Antibody Fv design against a TusA family sulfurtransferase

The site on this bacterial sulfurtransferase TusA family protein poses a mixed chemical problem. Arginines from helices and loops lie alongside nonpolar helical residues, so a binder has to accommodate long, positively charged side chains and a hydrophobic patch within one interface. All structures and outcomes described here come from computation, and none has been measured in an experiment.

Target sequence: MSELPDAHVEWDAGRLGCGEVLVMLRSRMRRLAGGQVLKVTVRDLGAPEEMPAWCRMTRRRLLRADHPDYWIEQRQEP

Starting Fv: VH: QVQLQESGAELVRPGASVKLSCKASGYTSTSYWSNWVKQRPGQGLEWIGNIDSDNGKTNYNQKFKDKATLTVDKSSNTAYIQLSSPTSEDSAVYYCTRLDGDPVYWGQGTTLTVSA VL: DIQLTQSPALMSASPGEKVTMTCSASSSVTFVYWYQQKPRSSPKPWIYLVDGLASGVPARFSGSGSGTSYSLTISSMEAEDAATYYCQQLSLTSSTFGGGTKLELK

Predicted starting complex, target first:
């Protein structure tokens, strides 16, 4: 509890596969202002590899990864 | 408006090393992927490699690993590609691209001609 | 290395026709982009991350796919859509372009 980042939005992706989640993740992150945090729950076993890679590729900070939960900070855009 | 401005066209002799540049303007992001892409006349696109602006780590297409060296200068927001020992096979348009969040930006291309 | 095969390499369509072109990967990929290129011009970003239209891209364009199979679709061909389209896959350490699909106005 005390170690968890604050989240502005929470999304439980249910049983969606990681490929589907990553497509939806772009759209969901675009709704956040810079610095806001999404907590997403991704149960697909590919998520531990794919979620950090997505964050690194898109230059969004992954504040915490604790499968099945991931806290992603939206970019401070130019 | 984000713009990637590449250096001007180059005509070089075989073997004469050349360095092309790509300056970004319109924003000041310090965290991005800088890529280079080659296109020979009438042919498709080849990815040369990328460089991570945060730590300077490079990844190269194996075809170009002994040909190209990628660097960035964060203070001037400029990316570089150096081509060693050019041959006629290296004559092409070279594009810089930048992946910065979701969008990708492309420069206008630099034509390199390696004389016979 | 992941290979991307675009099909068909060359196609034509009349105004109003539906156009579909494909990009097949030799193994599963997740980051797929599409580019439009006209003669003497740089490639232009067209579709981001499988299905996100780049700014200024007409709504008649769409992208879809997952795993090893991806598509770009034009719901109704327009004359200005004649161009070469490239798909690209990205990973942290590498990237590959497809060979392109040249779309001509019939």
């Amino acid at each position: 509890m005390s170690e968890l980042p604050d989240a502005h939005v929470e999304w439980d992706a249910g049983r969606l596969g990681c490929g589907e989640v990553l497509v939806m993740l772009r759209s969901r992150m675009r709704r956040l202002a810079g610095g806001q945090v999404l907590k997403v729950t991704v149960r697909d076993l590919g998520a531990p590899e794919e979620m950090p890679a997505w964050c690194r590729m898109t230059r969004r900070r992954l504040l915490r990864a604790d499968h099945p939960d991931y806290w992603i900070e939206q970019r401070q855009e130019p | 408006q984000v713009q990637l401005q590449e250096s001007g066209a180059e005509l070089v002799r075989p073997g004469a090393s050349v360095k092309l540049s790509c300056k970004a303007s319109g924003y000041t992001s310090t965290s991005y992927w800088s890529n280079w892409v080659k296109q020979r006349p009438g042919q498709g696109l080849e990815w040369i490699g990328n460089i991570d602006s945060d730590n300077g780590k490079t990844n190269y297409n194996q075809k170009f690993k002994d040909k190209a060296t990628l660097t960035v200068d964060k203070s001037s927001n400029t990316a570089y590609i150096q081509l060693s020992s050019p041959t006629s096979e290296d004559s092409a348009v070279y594009y810089c691209t930048r992946l910065d969040g979701d969008p990708v930006y492309w420069g206008q291309g630099t034509t390199l001609t390696v004389s016979a | 290395d992941i290979q991307l095969t675009q099909s068909p390499a060359l196609m034509s369509a009349s105004p109003g026709e539906k156009v579909t072109m494909t990009c097949s990967a030799s193994s599963s990929v997740t980051f797929v982009y599409w580019y439009q290129q006209k003669p003497r011009s740089s490639p232009k970003p067209w579709i981001y991350l499988v299905d996100g239209l780049a700014s200024g891209v007409p709504a008649r364009f769409s992208g879809s796919g997952s795993g090893t199979s991806y598509s770009l679709t034009i719901s109704s061909m327009e004359a200005e859509d004649a161009a070469t389209y490239y798909c690209q896959q990205l990973s942290l350490t590498s990237s590959t372009f497809g060979g392109g699909t040249k779309l001509e106005l019939k």

Binder residues are marked HC for the heavy chain and LC for the light chain, and residues without a chain label belong to the target. Numbering is sequential along each chain. Each candidate is made from, and compared with, the best design so far, called the baseline.

The first candidate has tyrosine in place of HC Gly101 and is predicted to bind more weakly. The glycine, in CDR-H3, only grazes target Met57, Thr58, Arg59 and Arg75. The variant cannot be placed reliably on the target, so its contacts offer no explanation, and the starting design remains the baseline.

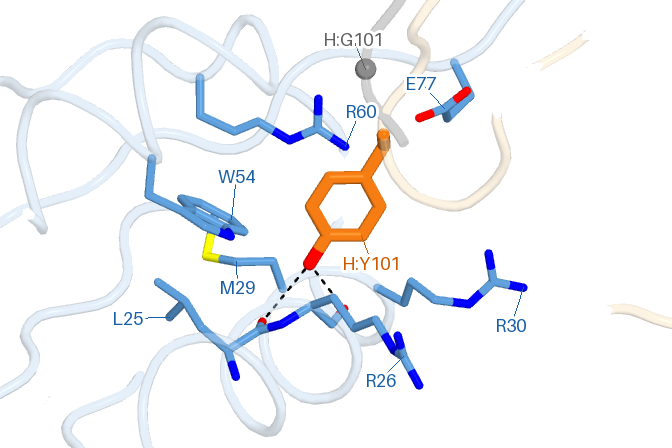
Tyrosine (orange) in place of HC Gly101 (gray), with target residues in blue, including Arg26, Arg30, Trp54, Arg60 and Glu77. In every panel, a dashed line is a polar contact in that particular model; the text goes by what most predictions agree on, which may be fewer bonds.

With glutamine in place of LC Gly52, the modelled interface deteriorates sharply. This CDR-L2 glycine lies at the fringe of target Arg26, and the variant has no well-defined binding mode. The loop may need the small size or backbone freedom of glycine, particularly as the adjacent LC Asp51 forms a salt bridge with the same arginine.

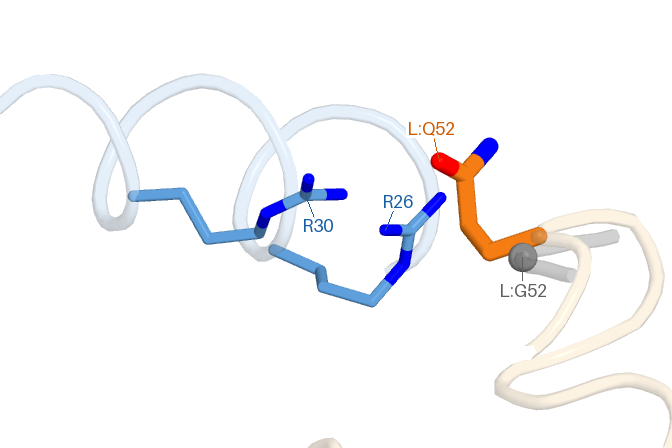
Glutamine in place of LC Gly52, overlaid on the baseline pose, with target Arg26 and Arg30.

Glutamine in place of HC Ser31, together with proline in place of HC Gly101, is expected to reduce affinity greatly. Both original residues make only glancing contact, the CDR-H1 serine with target Arg59 and Arg75. No dependable complex emerges for the variant. Proline could restrict the shape of CDR-H3, but its effect cannot be separated from that of the glutamine.

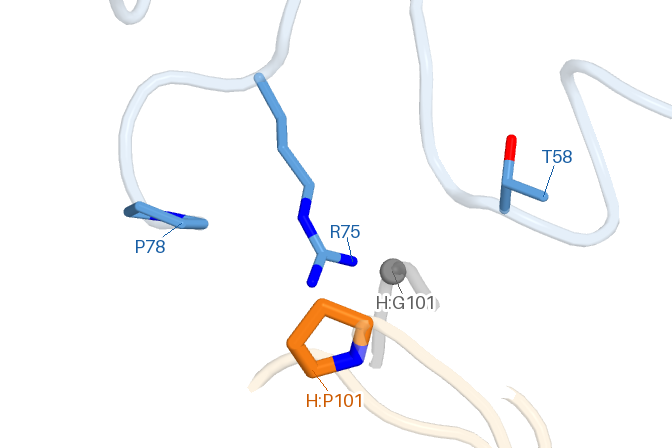
Proline in place of HC Gly101, with target Thr58, Arg75 and Pro78.

The next candidate carries glycine in place of HC Asp52, and its predicted affinity is much lower. In the baseline, this CDR-H2 carboxylate forms salt bridges with target Arg56 and Arg59. Glycine removes the charge and may loosen the loop, and the position of the Fv becomes uncertain. The aspartate therefore appears to be an anchor.

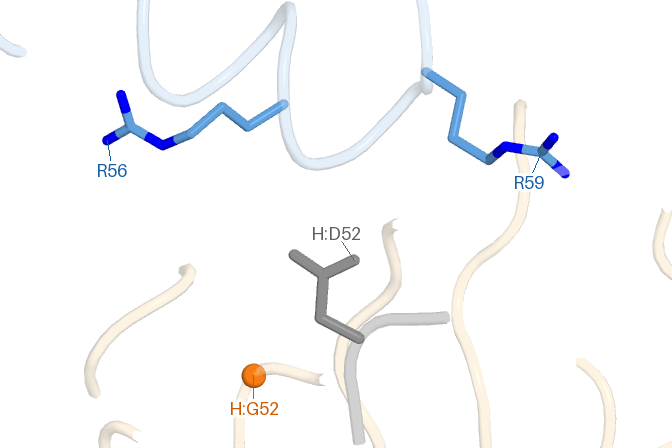
Glycine in place of HC Asp52, with target Arg56 and Arg59.

Isoleucine in place of LC Leu49 is expected to enhance affinity. Either side chain rests against target Arg26 from CDR-L2, so the contacts alone do not explain the gain. Branching closer to the backbone may give a better fit against the aliphatic part of the arginine. This candidate becomes the baseline.

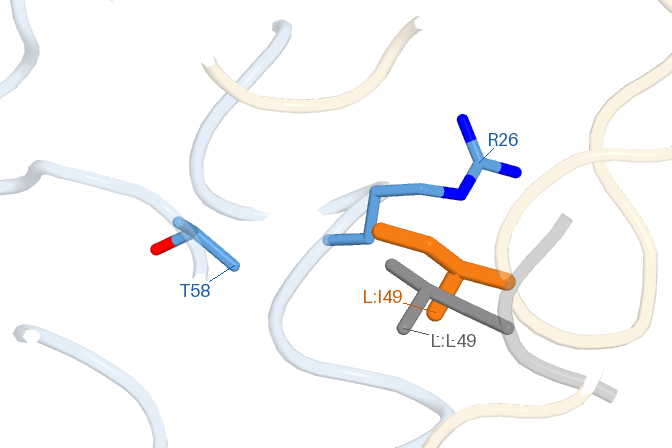
Isoleucine in place of LC Leu49, with target Arg26 and Thr58.

A candidate with aspartate in place of both HC Ser31 and HC Tyr32 is predicted to bind far more weakly. In the current baseline, the serine hydrogen-bonds to target Arg59, as does the tyrosine through a backbone interaction. Acids might seem suited to this neighbor, yet the variant finds no convincing orientation. One possibility is that they crowd negative charge around an arginine already paired with HC Asp52 and HC Asp54, and another is that CDR-H1 needs the tyrosine ring. Neither mutation is kept.

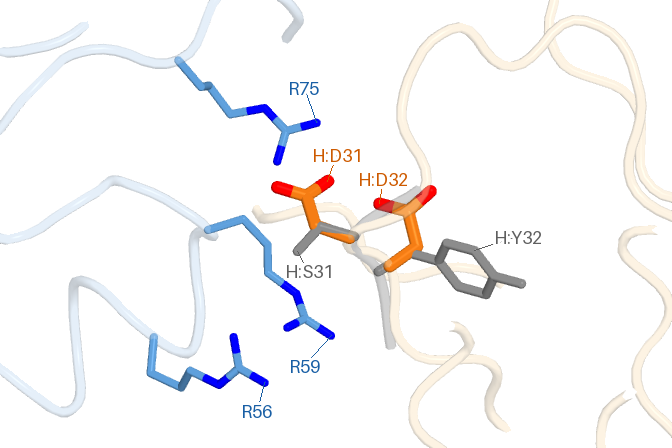
Aspartates in place of HC Ser31 and HC Tyr32, overlaid on the baseline pose, with target Arg56, Arg59 and Arg75.

Combining phenylalanine in place of HC Gly101 with alanine in place of LC Asp51 is expected to hurt. The phenyl ring gains contact with target Arg75 and Glu77, but the alanine gives up the salt bridge to Arg26 and has no stable partner. The Fv also shifts: LC Thr30 moves from Leu22 to Glu50, LC Phe31 exchanges Thr58 for Leu22 and Ala53, and HC Trp33 leaves Arg59. The lost salt bridge is a plausible cause, although the pairing prevents a firm assignment. The baseline stands.

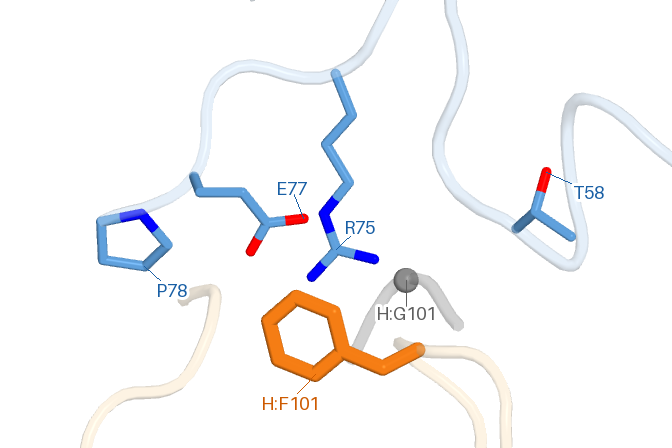
Phenylalanine in place of HC Gly101, with target Thr58, Arg75, Glu77 and Pro78.

With aspartate in place of HC Trp33 and tyrosine in place of HC Pro103, the modelled interface improves. Where the CDR-H1 tryptophan lies against target Arg59, the aspartate forms salt bridges with Arg56 and Arg59. In CDR-H3, a proline touching Pro78 gives way to a tyrosine that hydrogen-bonds to Arg30. In addition, HC Asp102 gains a salt bridge with Arg30, and HC Tyr27 meets Pro78. Both mutations supply polar partners for arginines, which probably underlies the gain, though neither can be credited alone. Both enter the baseline.

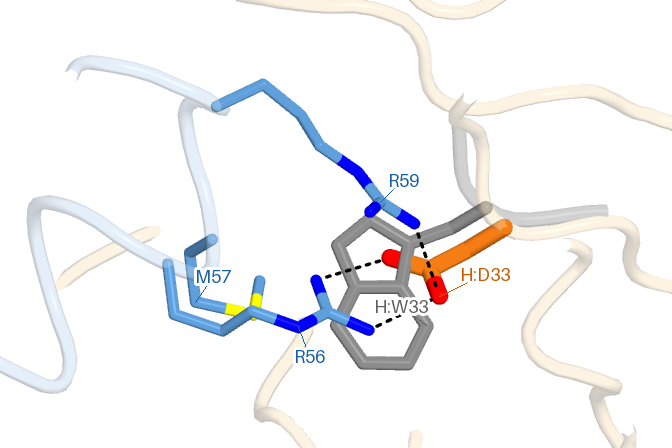
Aspartate in place of HC Trp33, with target Arg56, Met57 and Arg59.

Arginine in place of LC Phe31 gives a much lower predicted affinity. The CDR-L1 phenylalanine covers target Trp54, Met57 and Thr58, a largely nonpolar helical surface, whereas the variant has no trustworthy placement. A guanidinium group is probably costly to bury here, especially among the target's own positive charges. The phenylalanine stays.

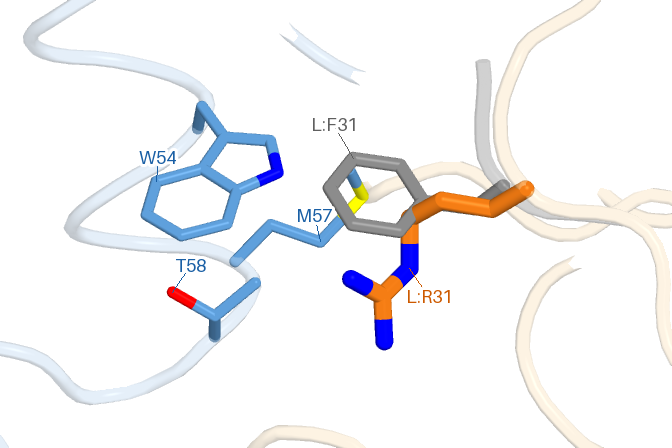
Arginine in place of LC Phe31, with target Trp54, Met57 and Thr58.

Histidine in place of HC Tyr32 is expected to reduce affinity. The backbone hydrogen bond to target Arg59 persists, so no lost contact accounts for the result. The larger tyrosine ring, which is retained, may support the conformation of CDR-H1 better.

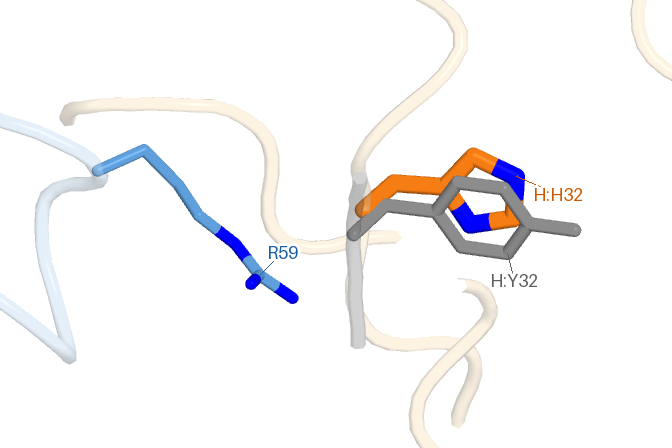
Histidine in place of HC Tyr32, with target Arg59.

The candidate with methionine in place of LC Leu92 is predicted to bind more weakly and is set aside. The CDR-L3 leucine fits against target Ala53, Arg56 and Met57, while methionine keeps Arg56 and Met57 but loses Ala53. This suggests that a compact, branched side chain matches the helix better than a flexible, linear one.

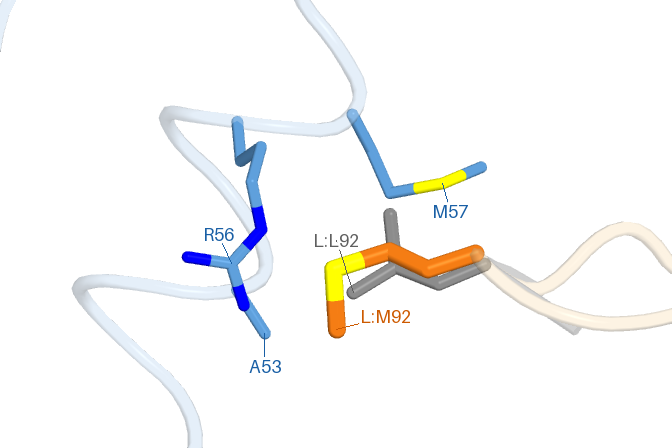
Methionine in place of LC Leu92, with target Ala53, Arg56 and Met57.

With aspartate in place of HC Gly101, the modelled interface deteriorates severely. Unlike the barely engaged glycine, the aspartate forms salt bridges with target Arg30 and Arg60 and touches Arg75. Elsewhere, HC Leu99 gains contact with Met57, HC Asp102 a salt bridge with Arg26, and LC Thr30 a hydrogen bond to Glu50. However, HC Asp102 loses its salt bridge with Arg60, HC Tyr103 its hydrogen bond to Arg30, and HC Tyr27 its contact with Pro78. The new acid seems to compete with its neighbors for arginines they already engage, and it may be costly to desolvate. It is not carried forward.

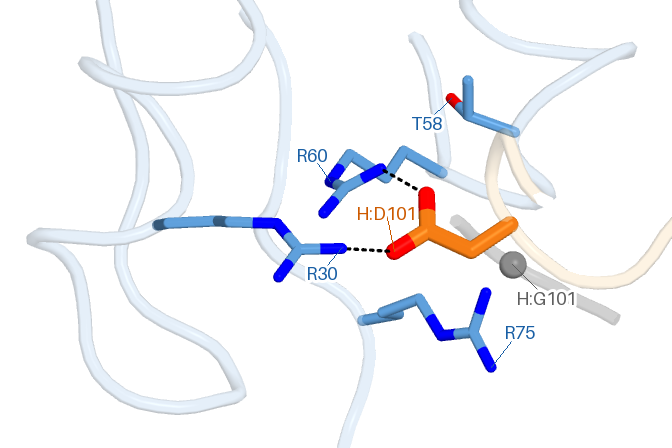
Aspartate in place of HC Gly101, with target Arg30, Thr58, Arg60 and Arg75.

Isoleucine in place of LC Gly52 is expected to hurt greatly. It lies against target Arg26 and Arg30, where glycine only skims Arg26, so the added contact does not explain the outcome. Since polar glutamine and nonpolar isoleucine both fare badly here, limited room or a backbone shape that prefers glycine is a reasonable inference. The baseline is unchanged.

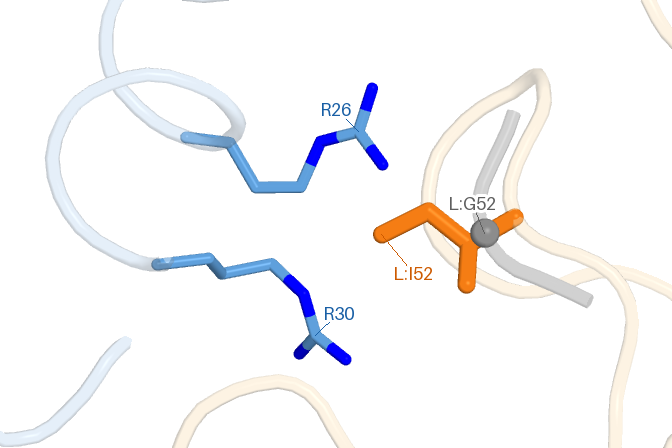
Isoleucine in place of LC Gly52, with target Arg26 and Arg30.

Tyrosine in place of HC Gly101, now made on the current baseline, gives a higher predicted affinity. The marginal contacts of glycine are replaced by a backbone-to-backbone hydrogen bond with target Thr58, hydrogen bonds to Arg60 and Gln74, and packing against Arg60, Arg75, Glu77 and Pro78. HC Tyr103 also gains a hydrogen bond to Glu77. Tyrosine offers a broad ring and a hydroxyl without adding charge, which may suit these loops. The same mutation is unfavorable in the starting design, so its benefit appears to depend on the mutations adopted since. Nearby HC Tyr103 is a plausible contributor, but no candidate isolates its role. HC Tyr101 joins the baseline.

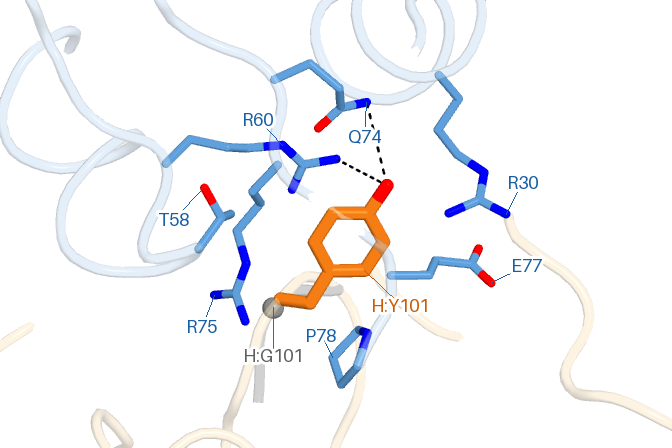
Tyrosine in place of HC Gly101, with target Arg30, Thr58, Arg60, Gln74, Arg75, Glu77 and Pro78.

A candidate with arginine in place of LC Leu92 is predicted to bind more weakly and is not adopted. The arginine retains contact with target Met57, loses Ala53 and Arg56, and brings its positive charge close to Arg59. Although LC Leu90 now reaches Met57, HC Asp33 and HC Asp52 lose their salt bridges with Arg56, and HC Asp54 loses its bridge with Arg59. Repulsion introduced by the light chain thus seems to disturb the charge pairing of the heavy chain.

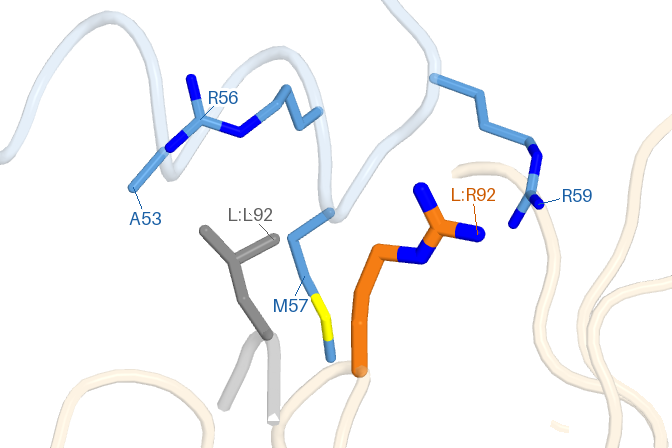
Arginine in place of LC Leu92, with target Ala53, Arg56, Met57 and Arg59.

The best design overall has aspartate in place of HC Trp33, tyrosine in place of both HC Gly101 and HC Pro103, and isoleucine in place of LC Leu49. It is predicted to bind far more tightly than the starting Fv, and its interface is modelled with confidence.

Final Fv: VH: QVQLQESGAELVRPGASVKLSCKASGYTSTSYDSNWVKQRPGQGLEWIGNIDSDNGKTNYNQKFKDKATLTVDKSSNTAYIQLSSPTSEDSAVYYCTRLDYDYVYWGQGTTLTVSA VL: DIQLTQSPALMSASPGEKVTMTCSASSSVTFVYWYQQKPRSSPKPWIYIVDGLASGVPARFSGSGSGTSYSLTISSMEAEDAATYYCQQLSLTSSTFGGGTKLELK

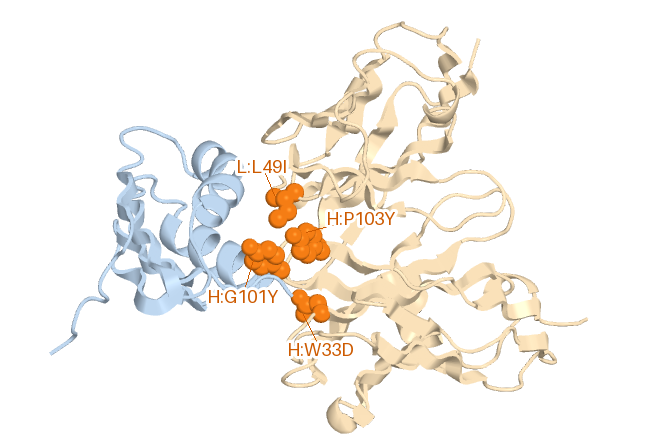
The whole final complex, with the target in pale blue, the binder in pale orange and the side chains that differ from the start as orange spheres.

For this target, the predictions favor carboxylates placed to meet particular arginines. HC Asp33 and HC Asp52 pair with target Arg56 and Arg59, HC Asp54 with Arg59, HC Asp100 with Arg75, HC Asp102 with Arg30 and Arg60, and LC Asp51 with Arg26. On the helices they favor nonpolar side chains: aromatic LC Phe31 over Trp54, Met57 and Thr58, branched LC Leu92 against Ala53, Arg56 and Met57, and LC Ile49 against Arg26. Tyrosine is preferred at HC position 32, and in the final setting HC Tyr101 and HC Tyr103 extend packing and hydrogen bonding to the target's C-terminal segment.

The predictions disfavor removing HC Asp52, putting arginine at LC position 31 or 92, and adding bulk at LC Gly52. They also argue against adding acids indiscriminately, since aspartate at HC position 101, or at HC positions 31 and 32 together, greatly lowers predicted affinity despite the nearby arginines. A new contact is most likely to help when it leaves the surrounding salt bridges and hydrogen bonds intact.